Target, a transposase putative helix-turn-helix domain-containing protein from Bacilli: MTLKGIRLRIYPNKEQQLKIKLNFSYNWFVWNQMLNMMITRYENNPQATFLNAFALNNLLPTLKSYYHWLKEAEITSLQVTNHDLVEAYKKFFKKTRSITQV

Starting antibody, heavy and light variable domains, each chain numbered sequentially from its first residue: VH: QVQLVQSGAEVKKPGSSVKVSCKASGGSFDKYAIGWVRQAPGQGLEWVGSVIPIFEFINYARKFQGRVTITADKSSNIAYMELTSLRFEDTAVYYCARGQKEVPFLQLQYSLADLAVWGQGTTVTVSS VL: QSALTQPPSASGSPGQSVTISCTGTYNNIGRFDYVSWYQQHAGKVPKLMIFEVSKRPSGVPDRFSGSKSGNTASLTVSGLQAEDEADYYCSSYANRRNEVVFGGGTKLTVL

Structures and outcomes here are all computed: each verdict is a structure prediction model's opinion of the interface, and nothing was measured in a lab.

## Trial 1: heavy F105Y and L106R

Both mutations fell in CDR-H3 of the heavy chain. In the baseline, which was the starting antibody, F105 sat among target residues Q33, M34, M37, L59, T62 and L63, while its neighbour L106 rested against N36. The double mutant scored below the baseline in predicted binding, and the baseline was kept. Neither new side chain could be placed reliably. A likely reason is that both changes brought polarity, and in R106 a full charge, to a largely greasy contact; the pair does not show which mattered more.

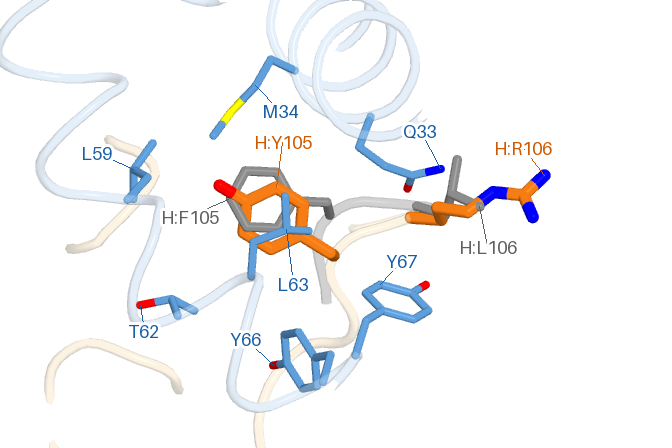
Heavy F105Y and L106R near target Q33, M34, L59, T62, L63, Y66 and Y67, with the old side chains gray, the new ones orange and the target's residues blue. Only one of the repeated predictions is pictured each time, with dashes for its possible hydrogen bonds; the description keeps to bonds found in a majority of the models.

## Trial 2: heavy K31Y and L108F

K31, in CDR-H1, lay against target T62. L108, in CDR-H3, touched M37 and T40. Trial 2 replaced both with aromatic residues. Predicted affinity fell, and the baseline stayed as it was. The model gave no dependable position for Y31 or F108. Both rings are bulky and may have fitted poorly, but the contacts cannot divide the blame.

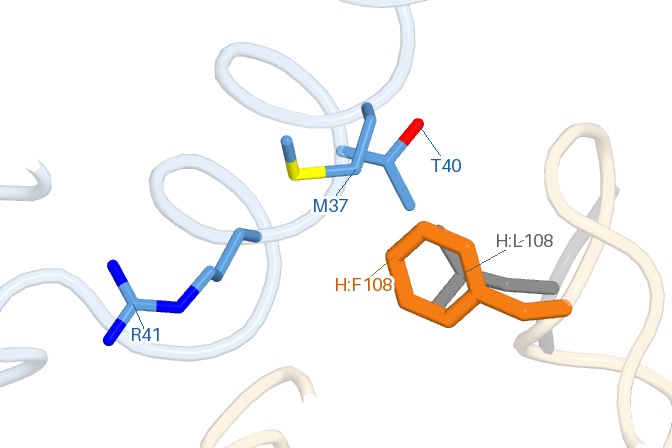
Heavy L108F beside target M37, T40 and R41.

## Trial 3: heavy E56K and L106F

In CDR-H2, E56 formed a salt bridge with target R41 and a hydrogen bond to T49. L106 again supplied the contact with N36. With lysine at 56 and phenylalanine at 106, the modelled interface deteriorated, so neither mutation was carried forward. Both new side chains were left without a trustworthy placement. K56 would put a positive charge where a negative one had paired with R41, which probably hurt, although the part played by F106 is unknown.

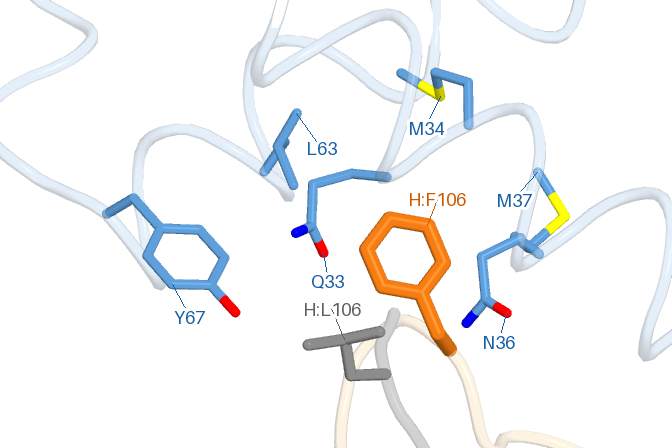
Heavy L106F beside target Q33, M34, N36, M37, L63 and Y67.

## Trial 4: heavy F55Y and L108E

F55, in CDR-H2, pressed its ring on target M37 and L59, while its backbone hydrogen-bonded to R41. L108 covered M37 and T40. The mutant was predicted to bind more weakly than the baseline, which remained in place. Neither Y55 nor E108 was positioned with confidence. Both mutations added polarity next to M37, E108 with a charge as well, and that is the probable fault; their separate shares are not resolved.

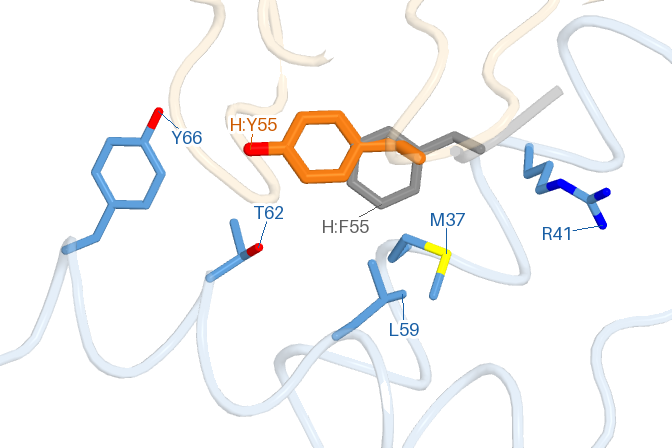
Heavy F55Y beside target M37, R41, L59, T62 and Y66.

## Trial 5: heavy L106T

Here L106 was changed alone, from a greasy side chain to a smaller one with a hydroxyl. Its contact in the baseline was N36. Predicted affinity was essentially unchanged, and the baseline was retained. T106 still met N36 and also touched Q33. Both of those target residues are polar, which may be why threonine could stand in for leucine here.

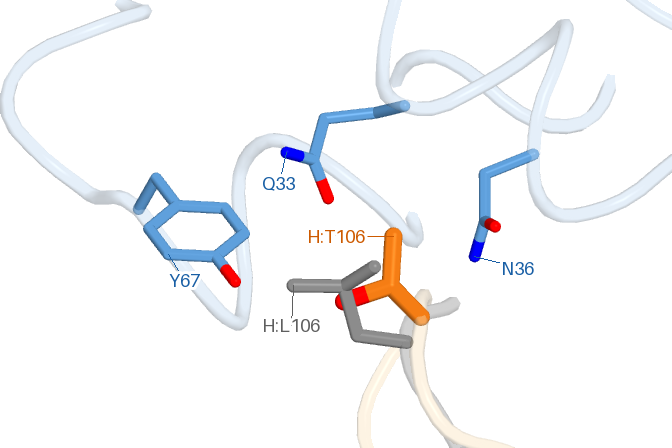
Heavy L106T beside target Q33, N36 and Y67.

## Trial 6: heavy F57Y

F57, in CDR-H2, lay across target T40, R41 and N44. Tyrosine keeps the aromatic ring and adds a hydroxyl. Predicted affinity rose by a large margin, and the F57Y antibody became the baseline. Y57 touched the same three residues, while light N98 lost its hydrogen bond to N44. The contact list therefore does not account for the size of the gain; a hydroxyl among polar neighbours is a plausible contributor.

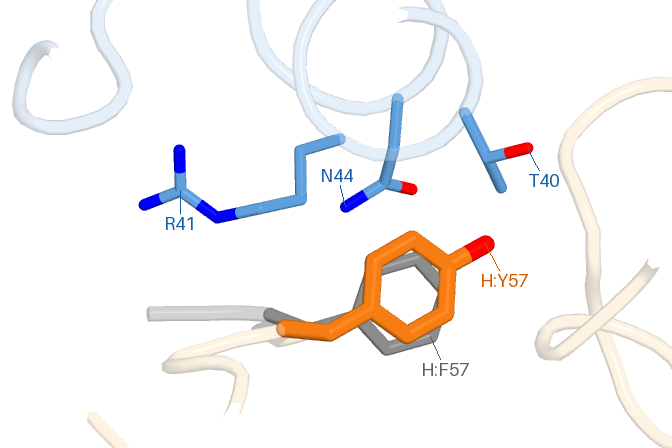
Heavy F57Y beside target T40, R41 and N44.

## Trial 7: heavy L108R

This mutation, made on the F57Y baseline, exchanged L108, still in contact with target M37 and T40, for a long, positively charged side chain. The modelled interface deteriorated sharply, and L108 was kept. R108 had no reliable position. Arginine's charge and length probably suit the space beside M37 poorly.

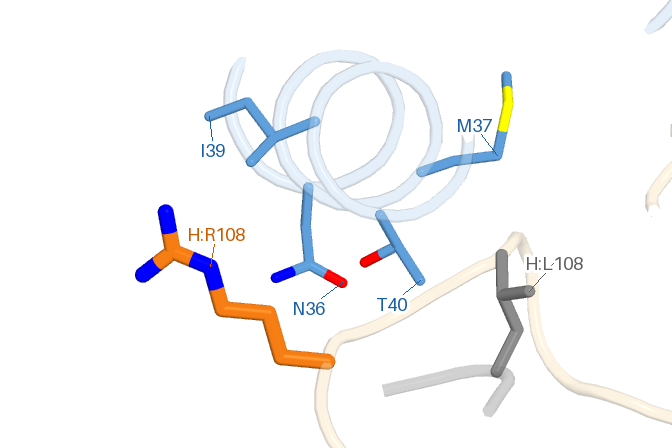
Heavy L108R, laid onto the earlier design's pose, near target N36, M37, I39 and T40.

## Trial 8: heavy E56L and F105L

In the F57Y baseline, E56 only grazed target R41 and T49. F105 was far more engaged, reaching Q33, M34, M37, L59, T62, L63 and now Y66. Leucine went in at both positions. The result scored far below the baseline in predicted binding and was dropped. Neither leucine was placed with any certainty. L105 is greasy but lacks the aromatic ring, and L56 lacks the negative charge; either loss could have contributed.

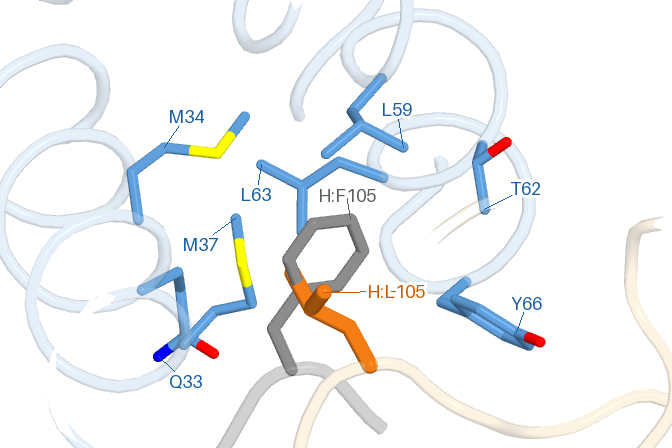
Heavy F105L beside target Q33, M34, M37, L59, T62, L63 and Y66.

## Trial 9: heavy Y57I and L108W

Y57 touched target T40, R41 and N44, and L108 touched M37 and T40. Isoleucine replaced the first and tryptophan the second. The pair was predicted to bind much more weakly, and the baseline was unchanged. The whole pose shifted: I57 kept R41 and N44 but lost T40, and W108 kept T40 but lost M37. E56 gained contacts with N45, A48 and T49, while K31 lost T62, F105 lost Y66 and the backbone of Q107 lost its hydrogen bond to N36. Tryptophan's bulk may have forced the shift, though the loss of the tyrosine could matter as much.

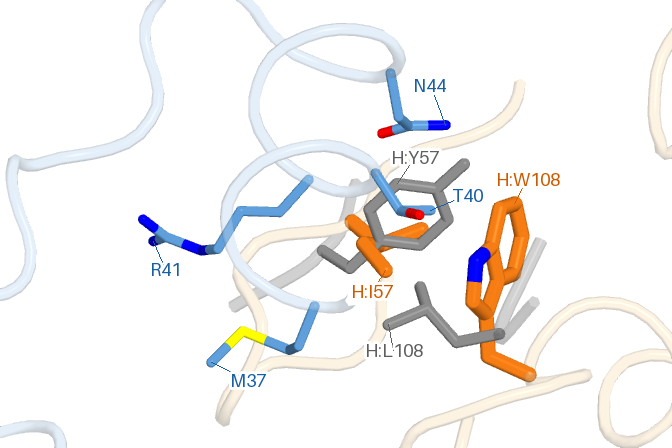
Heavy Y57I and L108W beside target M37, T40, R41 and N44.

## Trial 10: heavy F105H and L106F

F105 held the broad contact described in trial 8, and L106 touched target Q33 and N36. The mutant moved the phenylalanine one position along and put histidine in its place. Predicted affinity dropped steeply, leaving the baseline as it was. The pose shifted again. H105 reached only M34, M37 and L63, whereas F106 turned to L63, Y66 and Y67. K31 lost T62, and E102 and V103 lost their contacts with Y66. Histidine, smaller and more polar, probably filled the greasy site less well, and F106 did not make up for it.

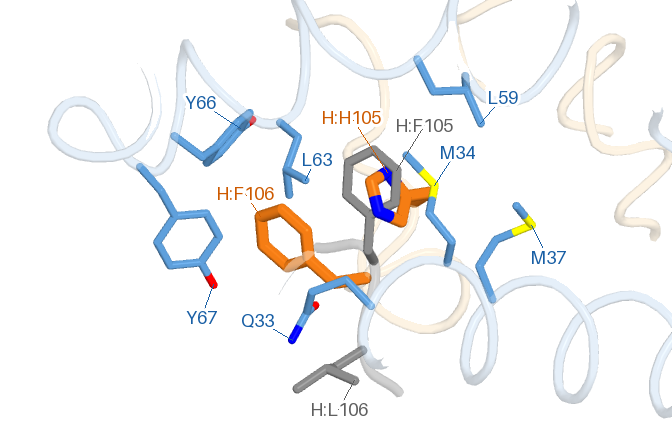
Heavy F105H and L106F beside target Q33, M34, M37, L59, L63, Y66 and Y67.

## Trial 11: heavy E102I

E102, in CDR-H3, leaned on target Y66. Isoleucine removes its charge and all its side-chain polarity. The modelled interface became far worse, and E102 was retained. I102 still touched Y66, so the contacts do not explain the drop. The lost polarity is the likeliest cause.

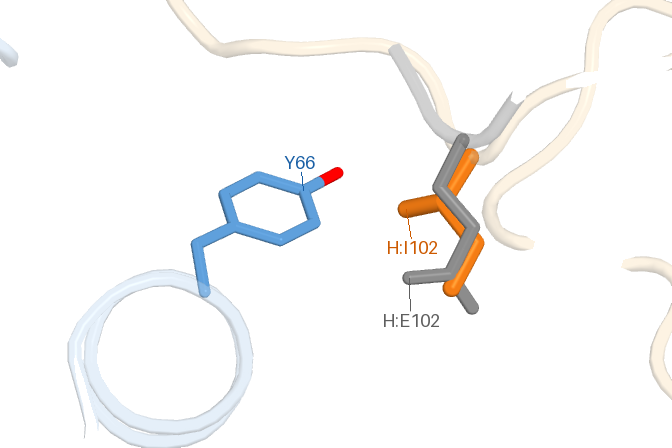
Heavy E102I beside target Y66.

## Trial 12: light N98D

N98, in CDR-L3, made only slight contact with target N44 in this baseline. Aspartate is almost the same size but negatively charged. Predicted affinity fell heavily, and N98 stayed. D98 could not be placed reliably. So slight a contact hardly explains so large a loss; the added charge is the main chemical difference and the best guess.

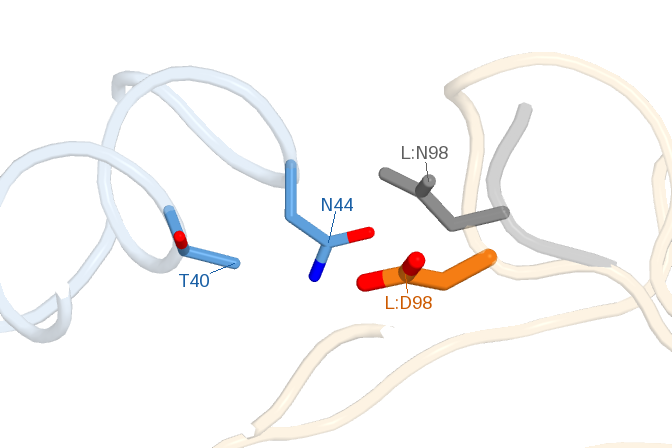
Light N98D, laid onto the earlier design's pose, near target T40 and N44.

## Trial 13: heavy F55Y

This mutation had appeared in trial 4 alongside L108E; here it stood alone, on the F57Y baseline. F55 still touched target M37 and L59, with its backbone hydrogen-bonded to R41. The variant came out far weaker in predicted binding, and F55 was kept. Y55 had no dependable position. The mutation adds only a hydroxyl, which probably sits badly against greasy M37 and L59.

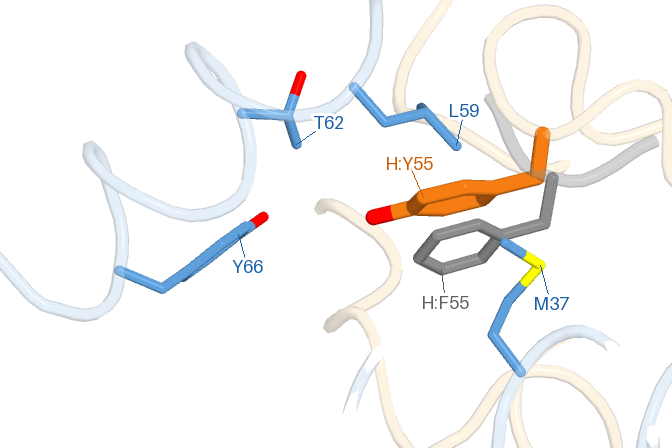
Heavy F55Y beside target M37, L59, T62 and Y66.

## Trial 14: heavy K31I

K31 lay against target T62. Isoleucine is shorter and uncharged. The variant was predicted to bind much more weakly, so K31 remained. I31 was not confidently placed. Loss of the positive charge or of the side chain's length may be responsible, but a single contact with T62 does not settle it.

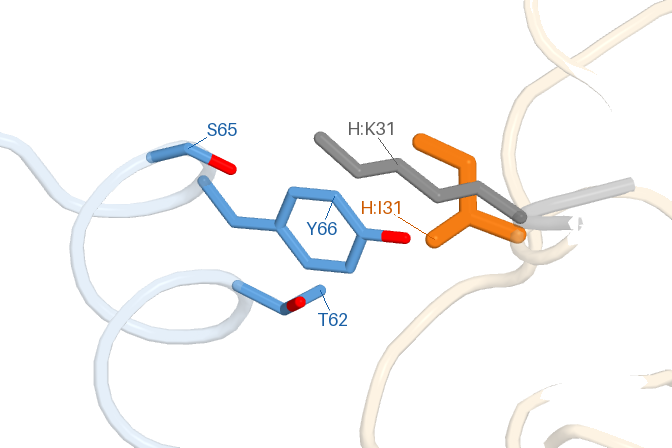
Heavy K31I, laid onto the earlier design's pose, near target T62, S65 and Y66.

## Trial 15: heavy L106T

The mutation of trial 5 was repeated on the F57Y baseline, where L106 touched target Q33 and N36. This time predicted affinity fell a long way, and L106 was kept. T106 had no reliable position, whereas in trial 5 it had met the same two residues. The contacts do not say why the background mattered so much.

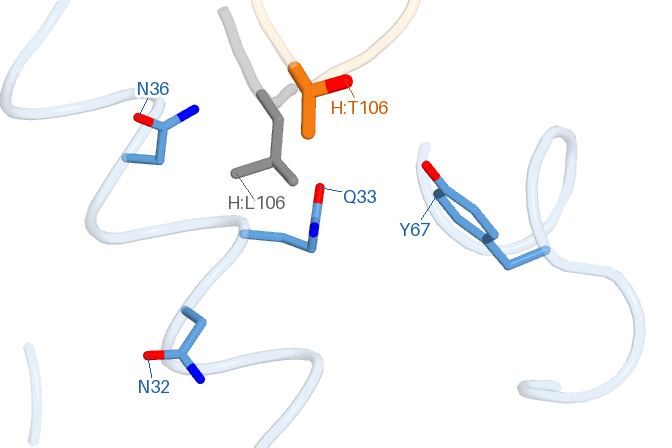
Heavy L106T beside target N32, Q33, N36 and Y67.

## Trial 16: heavy E102R and Q107N

E102 touched target Y66, and the backbone of Q107 hydrogen-bonded to N36. Arginine reversed the charge at 102, while asparagine shortened the side chain at 107. Predicted affinity rose plainly, and both mutations entered the baseline. The R102 side chain kept Y66 and gained hydrogen bonds to both the side chain and the backbone of S65. N107 preserved the backbone bond to N36. Y57 and light N98 each gained a hydrogen bond to N44, while the backbone of I58 lost its own. The new bonds to S65 make R102 the likelier source of the gain, but the two mutations were not tested apart.

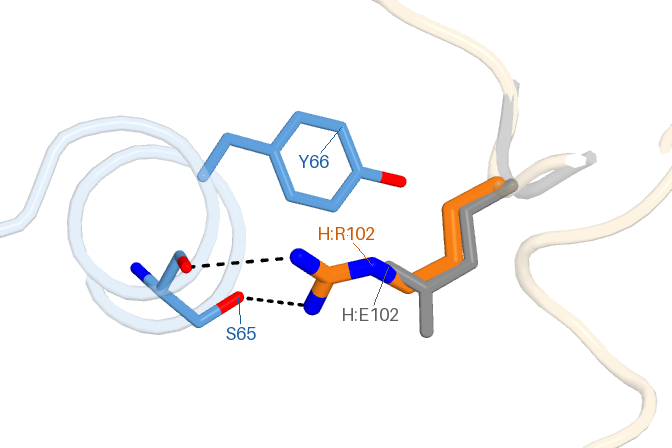
Heavy E102R beside target S65 and Y66.

The best design overall was this one, carrying heavy F57Y, E102R and Q107N. It was predicted to bind far better than the starting antibody, with moderate confidence in its interface: VH: QVQLVQSGAEVKKPGSSVKVSCKASGGSFDKYAIGWVRQAPGQGLEWVGSVIPIFEYINYARKFQGRVTITADKSSNIAYMELTSLRFEDTAVYYCARGQKRVPFLNLQYSLADLAVWGQGTTVTVSS VL: QSALTQPPSASGSPGQSVTISCTGTYNNIGRFDYVSWYQQHAGKVPKLMIFEVSKRPSGVPDRFSGSKSGNTASLTVSGLQAEDEADYYCSSYANRRNEVVFGGGTKLTVL

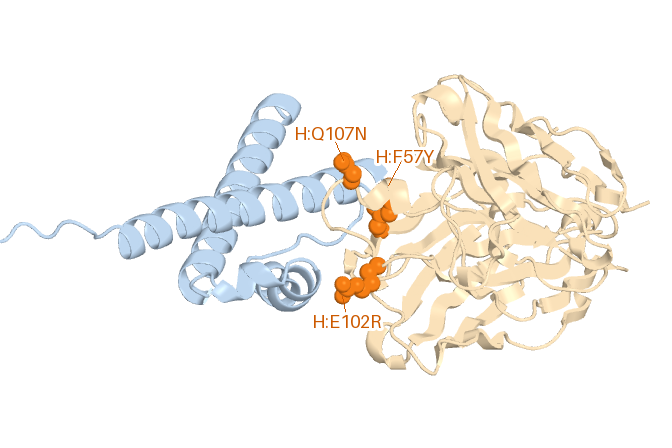
The whole final complex, with the target pale blue, the binder pale orange and the side chains that differ from the start shown as orange spheres.

## What this target wants from a binder

The predictions favor a greasy core on the heavy chain, set against target M34, M37, L59 and L63. F105 is its centre. Tyrosine, leucine and histidine there all went with losses, though always beside a second mutation. F55 should stay phenylalanine, since tyrosine alone was costly. L108 should stay a mid-sized greasy residue: arginine failed alone, and phenylalanine, glutamate and tryptophan failed in pairs. L106 is best left as leucine, because threonine was neutral in one background and harmful in the other.

Around that core, polar and charged groups are preferred. Position 57 favors tyrosine, an aromatic ring with a hydroxyl, near R41 and N44. E56 suits R41 and T49, and its replacements by lysine and leucine fared badly, but only in pairs. Position 102 favors a polar side chain, with arginine reaching S65 and isoleucine best avoided; arginine's benefit was seen only together with Q107N. K31 and light N98 are best kept, since K31I and N98D each carried a large predicted cost.